The target is a histidine phosphatase family protein from Sphingomicrobium.

Target sequence: MPELYLLRHAKSDWGDHRLADIDRPLSPRGVKAAAQMGAFLQDIAPPDLIWASNAVRVQQTVSGLRKAFPELPAPVTVPSIYGASYAGLLDLVRQARCDRLMLVGHNPGMEELATRLTRGSNGPGRSVMVRKYPTAALAEILFDCQWSELDTGMAELKRFTRPKDL

Starting minibinder: MTRKERDQAQRWIEAERNKLLGGNLSPDEAHARVKAMSDEQLVALLRRMPPHVVADIVDQGDDDDETALQRRLRALYRR

Computed backbone of the complex, before any changes:
């Protein structure tokens, strides 16, 4: 069964209003949350592939994960994740060739992707996820079709984890 | 999120809005204008901003730390 981990980047720092959005870094709270999620990843099956947006806050999120869990694979930077719609993210995910992909990206596309893929799932935490997909939250999603066939309603939500749950 | 971090995110919204309005407003004027906007005006403004930027702004606080304005923006954003 392929597994899809959807991780929203950790909390951003808004202190420098002159930065382009893509250059906005993590806040101190965001750095802490990334480390917490990295430690949590040690307790579950780790991804064998990480695709990450080229936004600074996403790259820093993955760096924080890997600092807490150094055995995680190095991210593959995928610029098309930055600001991607649900449809763009789905098209990208369908191209995966692995057992467990982690995608690190942005809302609203990530929240919408997770919601649509798991439509009809009674998995734990889905109602929480649909209500709010906060920064640094992780959805663990599984399905028994090929990546290329993945579509709305075909997946189950295994777990939804937020930093405050840890 | 600290009070300072929430205030900074609010100022980013105001700066982006000022740019969309032609860039002629002082920060205080932009802030007052944002505060006075109707729901319909805010929705129109948020739709002109990049959606992933708006999502980060509206999701800055958790439920215990969220300002009334952030709650209003998130409610409008999800419509």
């Amino acid at each position: 069964m392929p597994e899809l981990y959807l991780l929203r980047h950790a909390k951003s720092d808004w202190g420098d209003h002159r930065l382009a959005d893509i250059d906005r870094p993590l806040s101190p709270r965001g750095v802490k949350a990334a480390a917490q999620m990295g430690a949590f990843l040690q307790d579950i099956a780790p991804p064998d592939l990480i695709w990450a947006s080229n936004a600074v806050r996403v790259q820093q999120t993955v760096s924080g994960l890997r600092k807490a869990f150094p055995e995680l694979p190095a991210p593959v930077t995928v610029p098309s994740i930055y600001g991607a719609s649900y449809a763009g993210l789905l098209d990208l995910v369908r191209q995966a060739r692995c057992d467990r992909l982690m995608l690190v990206g942005h809302n609203p596309g990530m929240e919408e992707l997770a919601t649509r893929l798991t439509r009809g799932s009674n998995g734990p935490g889905r109602s929480v996820m649909v209500r709010k997909y906060p920064t640094a939250a992780l959805a663990e999603i599984l399905f028994d079709c090929q990546w290329s066939e993945l579509d709305t309603g075909m997946a189950e939500l295994k777990r939804f984890t937020r930093p405050k749950d840890l | 999120m600290t009070r300072k971090e929430r205030d900074q995110a609010q100022r980013w919204i105001e700066a982006e809005r000022n740019k969309l309005l032609g860039g002629n407003l002082s920060p205080d004027e932009a802030h007052a204008r944002v505060k006075a906007m109707s729901d319909e005006q805010l929705v129109a403004l948020l739709r002109r901003m990049p959606p992933h930027v708006v999502a980060d702004i509206v999701d800055q606080g958790d439920d215990d730390d969220e300002t009334a304005l952030q709650r209003r923006l998130r409610a409008l954003y999800r419509r």

Every structure and binding outcome here was predicted by computer, and none was measured in an experiment.

## Mutant 1: Positions 9, 12, 31 and 68

With Ala9Glu, Trp12Phe, His31Arg and Ala68Glu, predicted binding was lower than for the starting design. In the binder's first helix, Ala9 had rested on target Trp14, and Trp12 on target Trp14, His17 and Arg24. The other two positions had no lasting contacts. Shrinking one side chain and charging the other may have spoiled this patch, but the mutant gave no reliable pose to check.

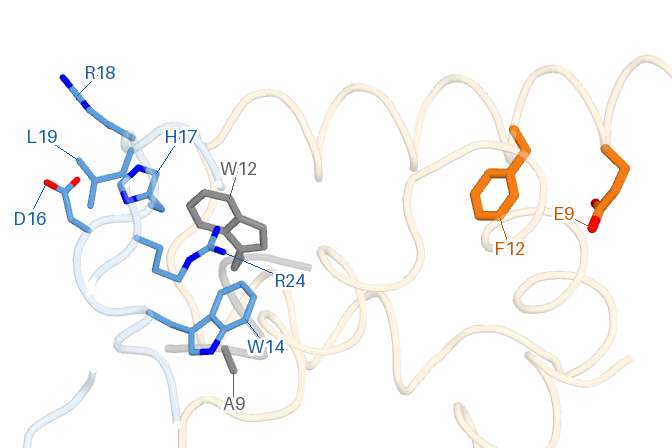
Trp12Phe and Ala9Glu overlaid on the earlier pose near target Trp14, His17 and Arg24, with old side chains gray, new ones orange and target residues blue. Here and below, any dashes link polar atoms that lie close in one sampled model; the text goes by what most predictions agree on, which may be fewer bonds.

## Mutant 2: Positions 56 and 61

Next came Asp56Glu with Gly61Val, which lowered predicted affinity. Asp56, in the binder's fourth helix, had formed salt bridges with target Arg8 and Arg57 and a hydrogen bond with target His9. The binder's Gly61 had hydrogen-bonded through its backbone to target Lys132. No dependable pose emerged, so either a longer acid or a stiffer loop could have been responsible.

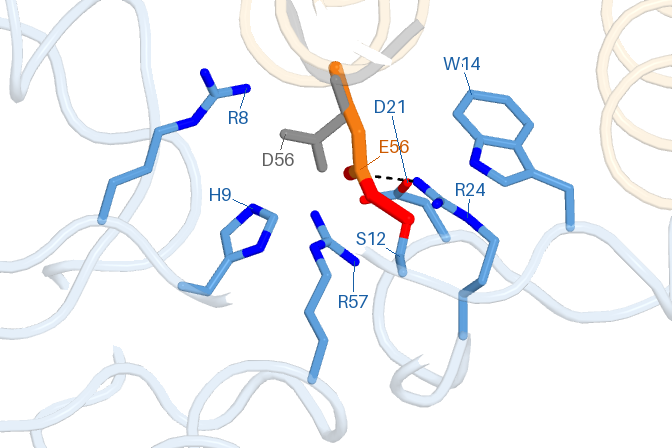
Asp56Glu among target Arg8, His9, Trp14 and Arg57.

## Mutant 3: Positions 10, 13, 19 and 60

Together, Gln10Lys, Ile13Val, Lys19Gly and Gln60Glu were predicted to benefit binding greatly. In the binder's loop, Gln60 had contacted target Lys11 and Trp14. Glu60 lay against target Lys11, Ser12 and Thr135, hydrogen-bonding to Ser12 and Trp14. The binder's Val13 picked up target His17, its Lys10 grazed target Trp14, and Gly19 made no steady contact.

An acid plausibly suited the nearby lysine, but the pose also shifted, taking binder Gln8 and Ala9 off target Trp14, so no single change could claim the gain. This became the working design.

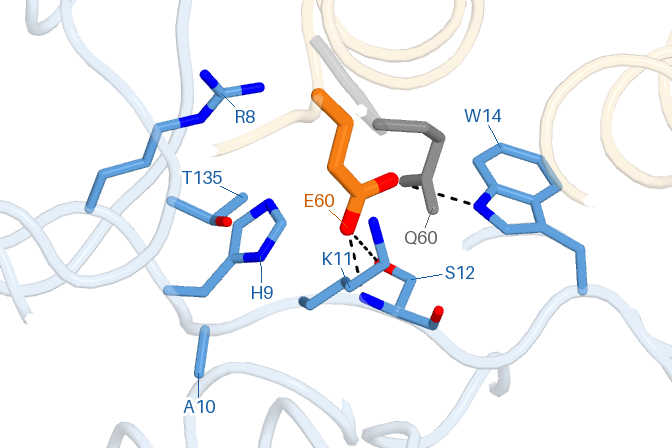
Gln60Glu beside target Lys11, Ser12, Trp14 and Thr135.

## Mutant 4: Positions 14 and 55

Judged against the working design, the mutant with Glu14Arg and Ala55Lys had a looser predicted hold. Binder Glu14 had formed a salt bridge with target Arg24, and arginine put a like charge there instead. Binder Lys55 kept the alanine's contact with target Asn107 and added a salt bridge to target Glu111. Repulsion or crowding may have outweighed that new pairing.

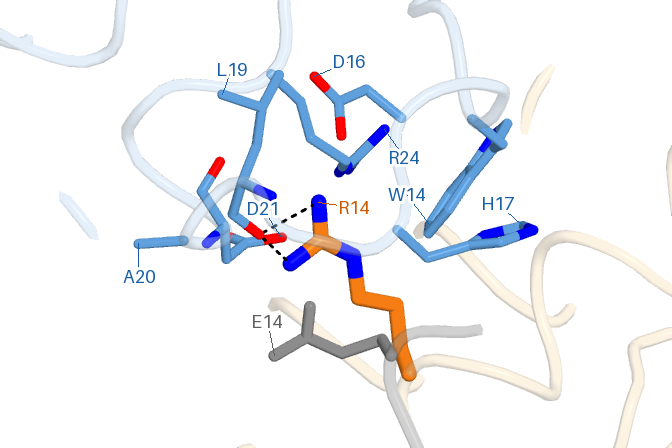
Glu14Arg near target Trp14, Leu19 and Arg24.

## Mutant 5: Position 61

Gly61Asp alone was predicted to make a better binder. The glycine had only brushed the target, whereas aspartate settled against target Pro134 and Thr135, hydrogen-bonding to the threonine's side chain and backbone. Binder Glu60 traded its bonds to target Ser12 for a salt bridge with target Lys11, and binder Asp59 gained one with target Arg8. The short acid seemed to anchor the loop on this basic surface, and it joined the working design.

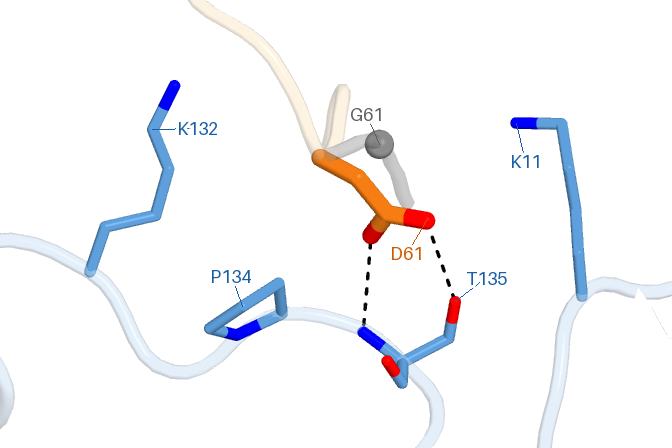
Gly61Asp with target Lys11, Lys132, Pro134 and Thr135.

## Mutant 6: Positions 51 and 61

Introducing Pro51Ile and Asp61His sharply decreased predicted affinity. Binder Ile51 sat on target Pro108 just as the proline had. His61, however, gave up target Pro134 and Thr135 and hydrogen-bonded to target Lys132, while binder Glu60 and Asp63 lost their salt bridges. The disturbed loop looked the likelier cause, though neither change was tried alone.

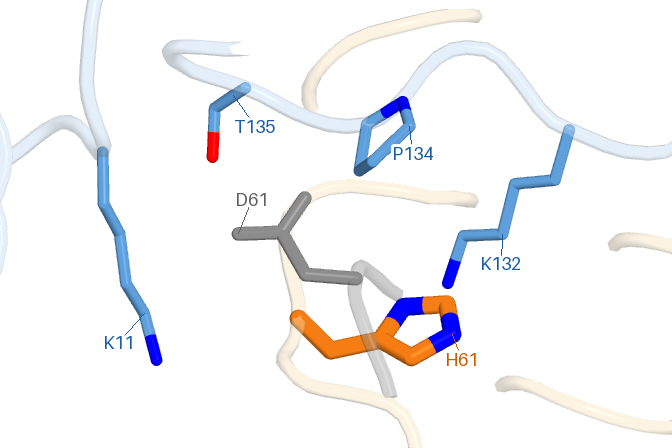
Asp61His near target Lys132, Pro134 and Thr135.

## Mutant 7: Positions 55, 57, 60 and 79

With Ala55Pro, Ile57Phe, Glu60Leu and Arg79Lys, predicted binding was far lower. No trustworthy pose was found, but there were several suspects. Proline could have distorted the binder's fourth helix beside target Asn107, phenylalanine added bulk where Ile57 had met target Trp14, and leucine could not replace the salt bridge to target Lys11.

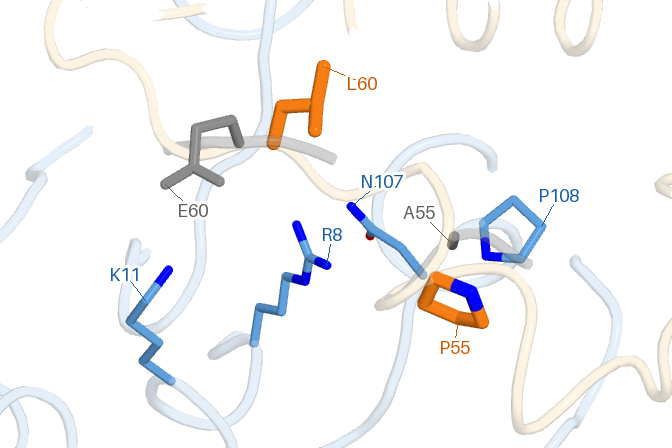
Ala55Pro and Glu60Leu overlaid on the earlier pose, with target Arg8, Lys11, Asn107 and Pro108.

## Mutant 8: Positions 14, 17, 55 and 79

The combination of Glu14Arg, Arg17Tyr, Ala55Met and Arg79Leu lowered predicted affinity a great deal. It again replaced the acid facing target Arg24 with a base and enlarged the alanine beside target Asn107. It also removed binder Arg17, which had hydrogen-bonded to the backbone of target Leu19. Without a credible pose, these effects could not be separated.

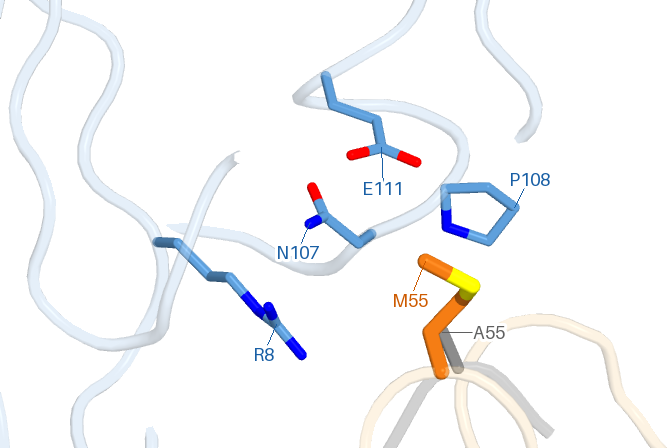
Ala55Met near target Asn107, Pro108 and Glu111.

## Mutant 9: Positions 17 and 77

Arg17Tyr with Tyr77Ile was predicted to be highly detrimental to binding. Binder Arg17 had lain along target Leu19 and Ala20, and binder Tyr77 had lightly touched target Pro108. Neither replacement kept a steady contact, and binder Arg11 came away from target Trp14. The long arginine may have helped hold the first helix in place.

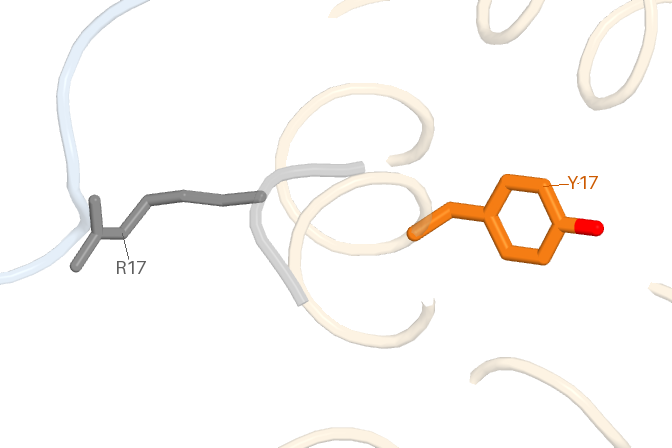
Arg17Tyr with the old binder overlaid on the new pose, where no target residue is near enough to draw.

## Mutant 10: Position 56

Compared with the working design, the Asp56Leu mutant's predicted grip was much looser. Leucine kept the contact with target Trp14 but lost the salt bridges to target Arg8 and Arg57 and the hydrogen bond to target His9. The two side chains are similar in size, so the site appeared to need the carboxylate, even with the target's own Asp21 close by.

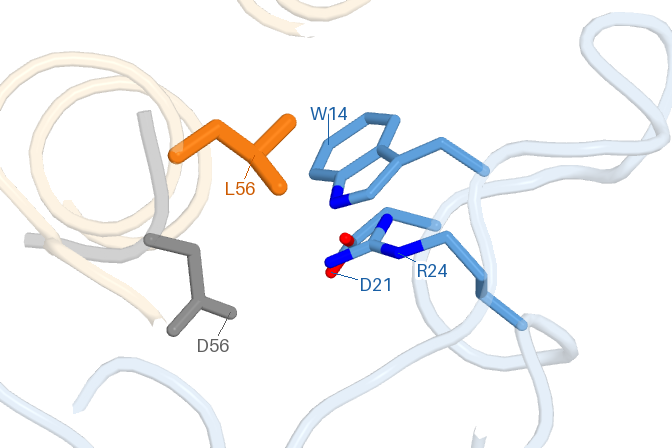
Asp56Leu near target Trp14, Asp21 and Arg24, with the old binder overlaid on the new pose.

## Mutant 11: Position 3

Arg3Glu was predicted to leave the binder essentially unchanged in strength. Neither side chain at this end of the first helix made steady contact with the target, which probably explained why reversing the charge mattered so little. The working design kept its arginine.

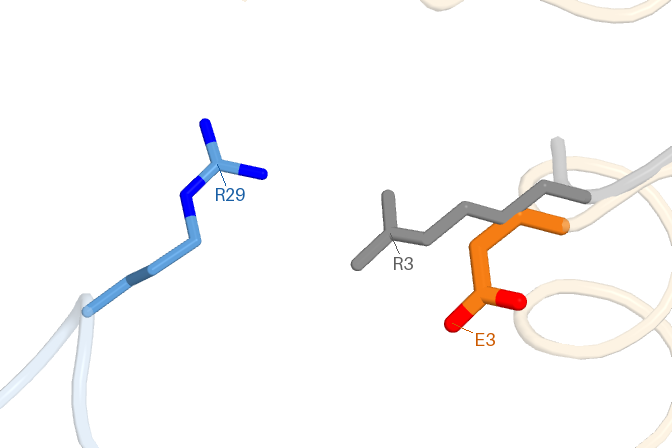
Arg3Glu with target Arg29.

## Mutant 12: Positions 10, 14, 56 and 57

Introducing Lys10Val, Glu14Met, Asp56Asn and Ile57Tyr greatly decreased predicted affinity. The binder lost the acids that had paired with target Arg8, Arg24 and Arg57, and both other changes bordered target Trp14. Asparagine resembles aspartate in shape but lacks its charge, making it a reasonable suspect, although no convincing pose was available to support that.

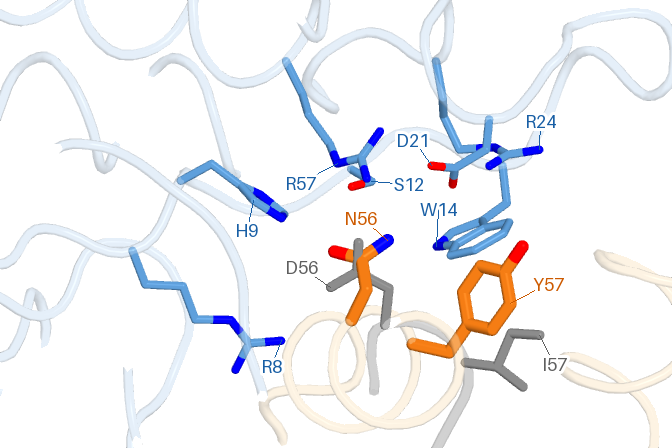
Asp56Asn and Ile57Tyr overlaid on the earlier pose, near target Arg8, Trp14 and Arg57.

## Mutant 13: Positions 60 and 79

For Glu60Asp with Arg79Glu, predicted binding was lower. Binder Asp60 kept the backbone hydrogen bond to target Lys132 but lost the salt bridge to target Lys11, perhaps because it was one carbon too short. Binder Asp63 also lost its pairing with target Arg131. Position 79 had no steady contact either way, though its charge reversal could have contributed.

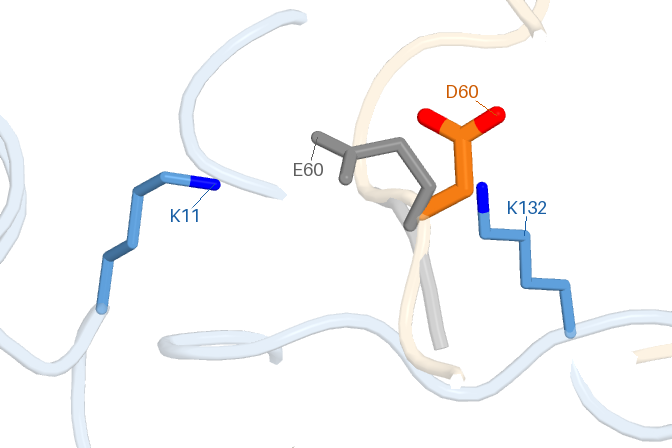
Glu60Asp with target Lys11 and Lys132.

## Mutant 14: Positions 7 and 56

Pairing Asp7Asn with Asp56Leu lowered predicted affinity steeply. Binder Asp7 had made no lasting contact, and the mutant could not be placed reliably on the target. Asp56Leu had already been costly alone, so losing the salt bridges to target Arg8 and Arg57 was probably explanation enough.

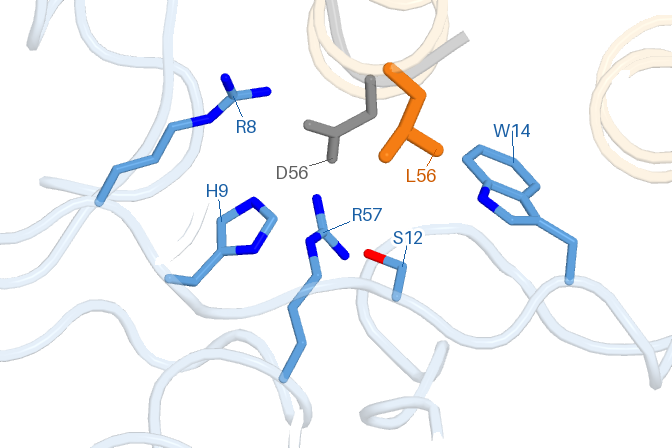
Asp56Leu overlaid on the earlier pose, among target Arg8, His9, Trp14 and Arg57.

## Mutant 15: Positions 11, 14, 65 and 66

As a set, Arg11Glu, Glu14Gln, Asp65Ser and Glu66Gly were predicted to harm binding badly. Binder Glu11 stayed on target Trp14 and removed a like-charge pairing with target Lys11, but Gln14 lost the salt bridge to target Arg24. The two loop changes erased faint contacts with target Arg29 and Lys132. Binder Asp61 also lost part of its hold on target Pro134 and Thr135, suggesting that the loop had been unsettled.

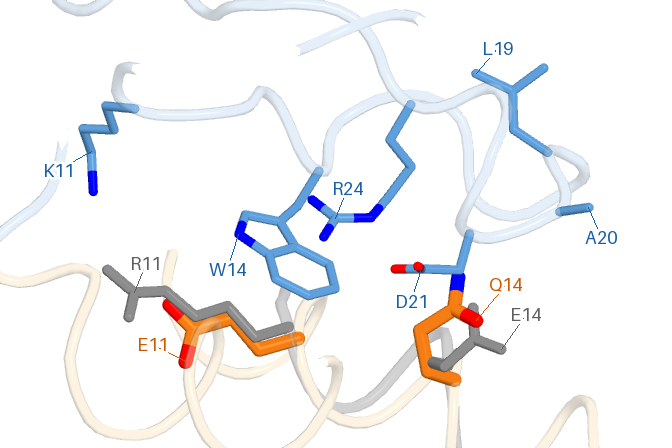
Glu14Gln and Arg11Glu near target Lys11, Trp14, Asp21 and Arg24.

## Mutant 16: Position 53

Judged against the working design, the Val53Ile mutant's predicted hold was about as firm as before. Both side chains rested on target Asp21, although neighboring binder His52 lost its hydrogen bond to that residue. The extra carbon seemed tolerated without adding anything, and valine stayed.

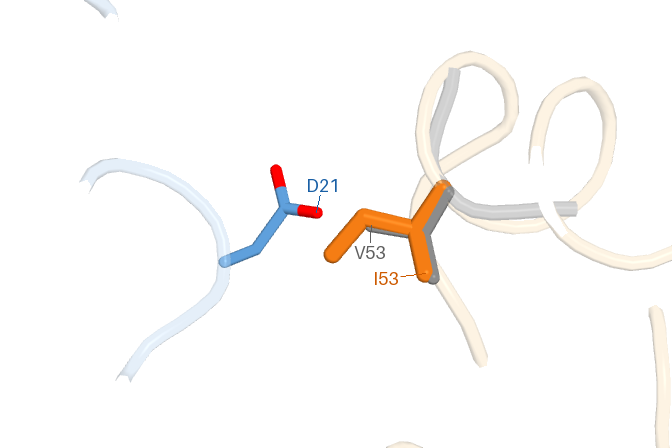
Val53Ile beside target Asp21.

## Mutant 17: Positions 14 and 79

Glu14Tyr with Arg79His was predicted to yield a better binder. Binder Glu14 had paired with target Arg24 but also sat near the like-charged target Asp21. Tyrosine only skimmed Asp21, and binder Asp56 took up Arg24 while losing its bond to target His9. His79 made no steady contact.

Relief of repulsion may have helped, but other replacements at position 14, and the same Arg24 handover, had appeared in weaker mutants. The contacts therefore did not fully explain the gain. Both changes entered the working design.

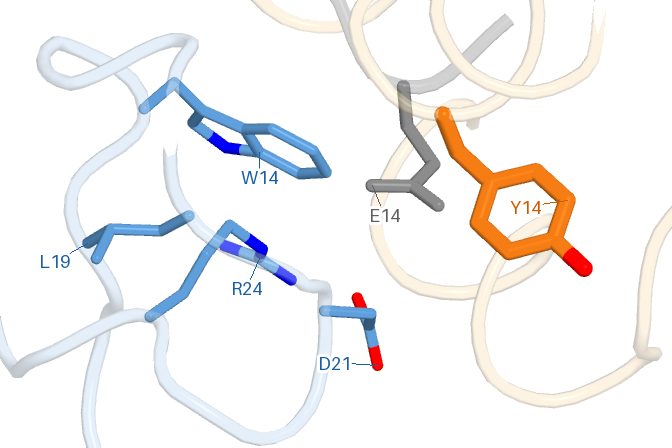
Glu14Tyr near target Trp14, Leu19, Asp21 and Arg24.

## Mutant 18: Positions 60 and 62

Introducing Glu60Trp and Asp62Thr markedly decreased predicted affinity. Binder Trp60 leaned on target Lys132 but could not form the salt bridge to target Lys11, and Thr62 was as peripheral as the aspartate had been. Binder Asp61 paired with that Lys11 instead, abandoning target Pro134 and Thr135. Removing two acids apparently cost the loop its anchor.

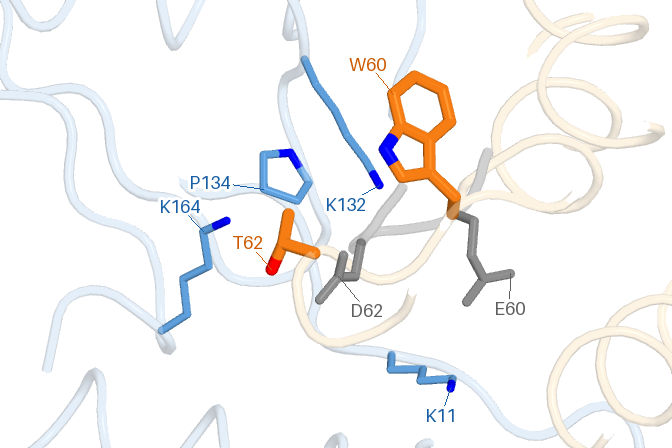
Glu60Trp and Asp62Thr with target Lys11, Lys132, Pro134 and Lys164.

## What the predictions favor

The best design was mutant 17, carrying Gln10Lys, Ile13Val, Glu14Tyr, Lys19Gly, Gln60Glu, Gly61Asp and Arg79His. It had a confidently modelled interface and was predicted to bind far better than the start.

Final sequence: MTRKERDQAKRWVYAERNGLLGGNLSPDEAHARVKAMSDEQLVALLRRMPPHVVADIVDEDDDDDETALQRRLRALYRH

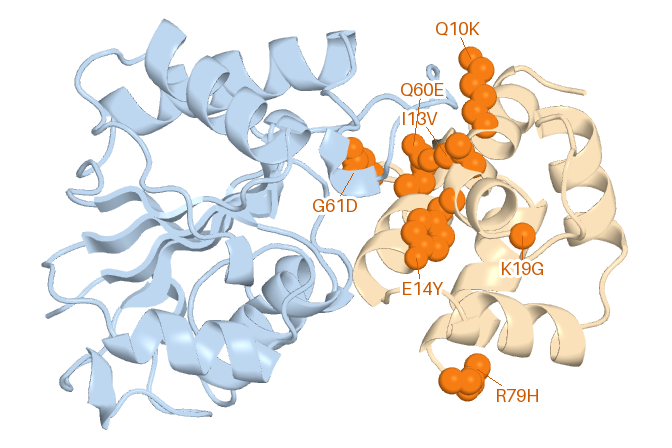
The whole final complex, with the target pale blue, the binder pale orange and side chains that differ from the start as orange spheres.

Above all, the predictions favored acids placed precisely against the target's basic surface. Binder Asp56 paired with target Arg8, Arg24 and Arg57, and every mutant that replaced it fared worse. In the loop, binder Asp59 met target Arg8, Glu60 reached target Lys11, Asp61 hydrogen-bonded to target Thr135, and Asp63 paired with target Arg131 and Lys132. The clearest single-change evidence was for aspartate at positions 56 and 61.

Around that core, binder Lys10, Arg11 and Val13 covered target Trp14, and binder Arg17 bonded to the target's backbone. Binder His52 hydrogen-bonded to target Asp21 and Tyr82, a small Ala55 fitted against target Asn107, and binder Arg78 paired with target Glu111. Position 3 tolerated a charge reversal, and position 53 accepted valine or isoleucine.

The predictions argued against neutralizing or lengthening the binder's Asp56, shortening Glu60 or making it hydrophobic, and swapping out Asp61. They also disfavored arginine at position 14, tyrosine at 17 and anything but alanine among the residues tried at 55. Apart from Asp56Leu, these warnings all came from combined changes, so they remain tentative.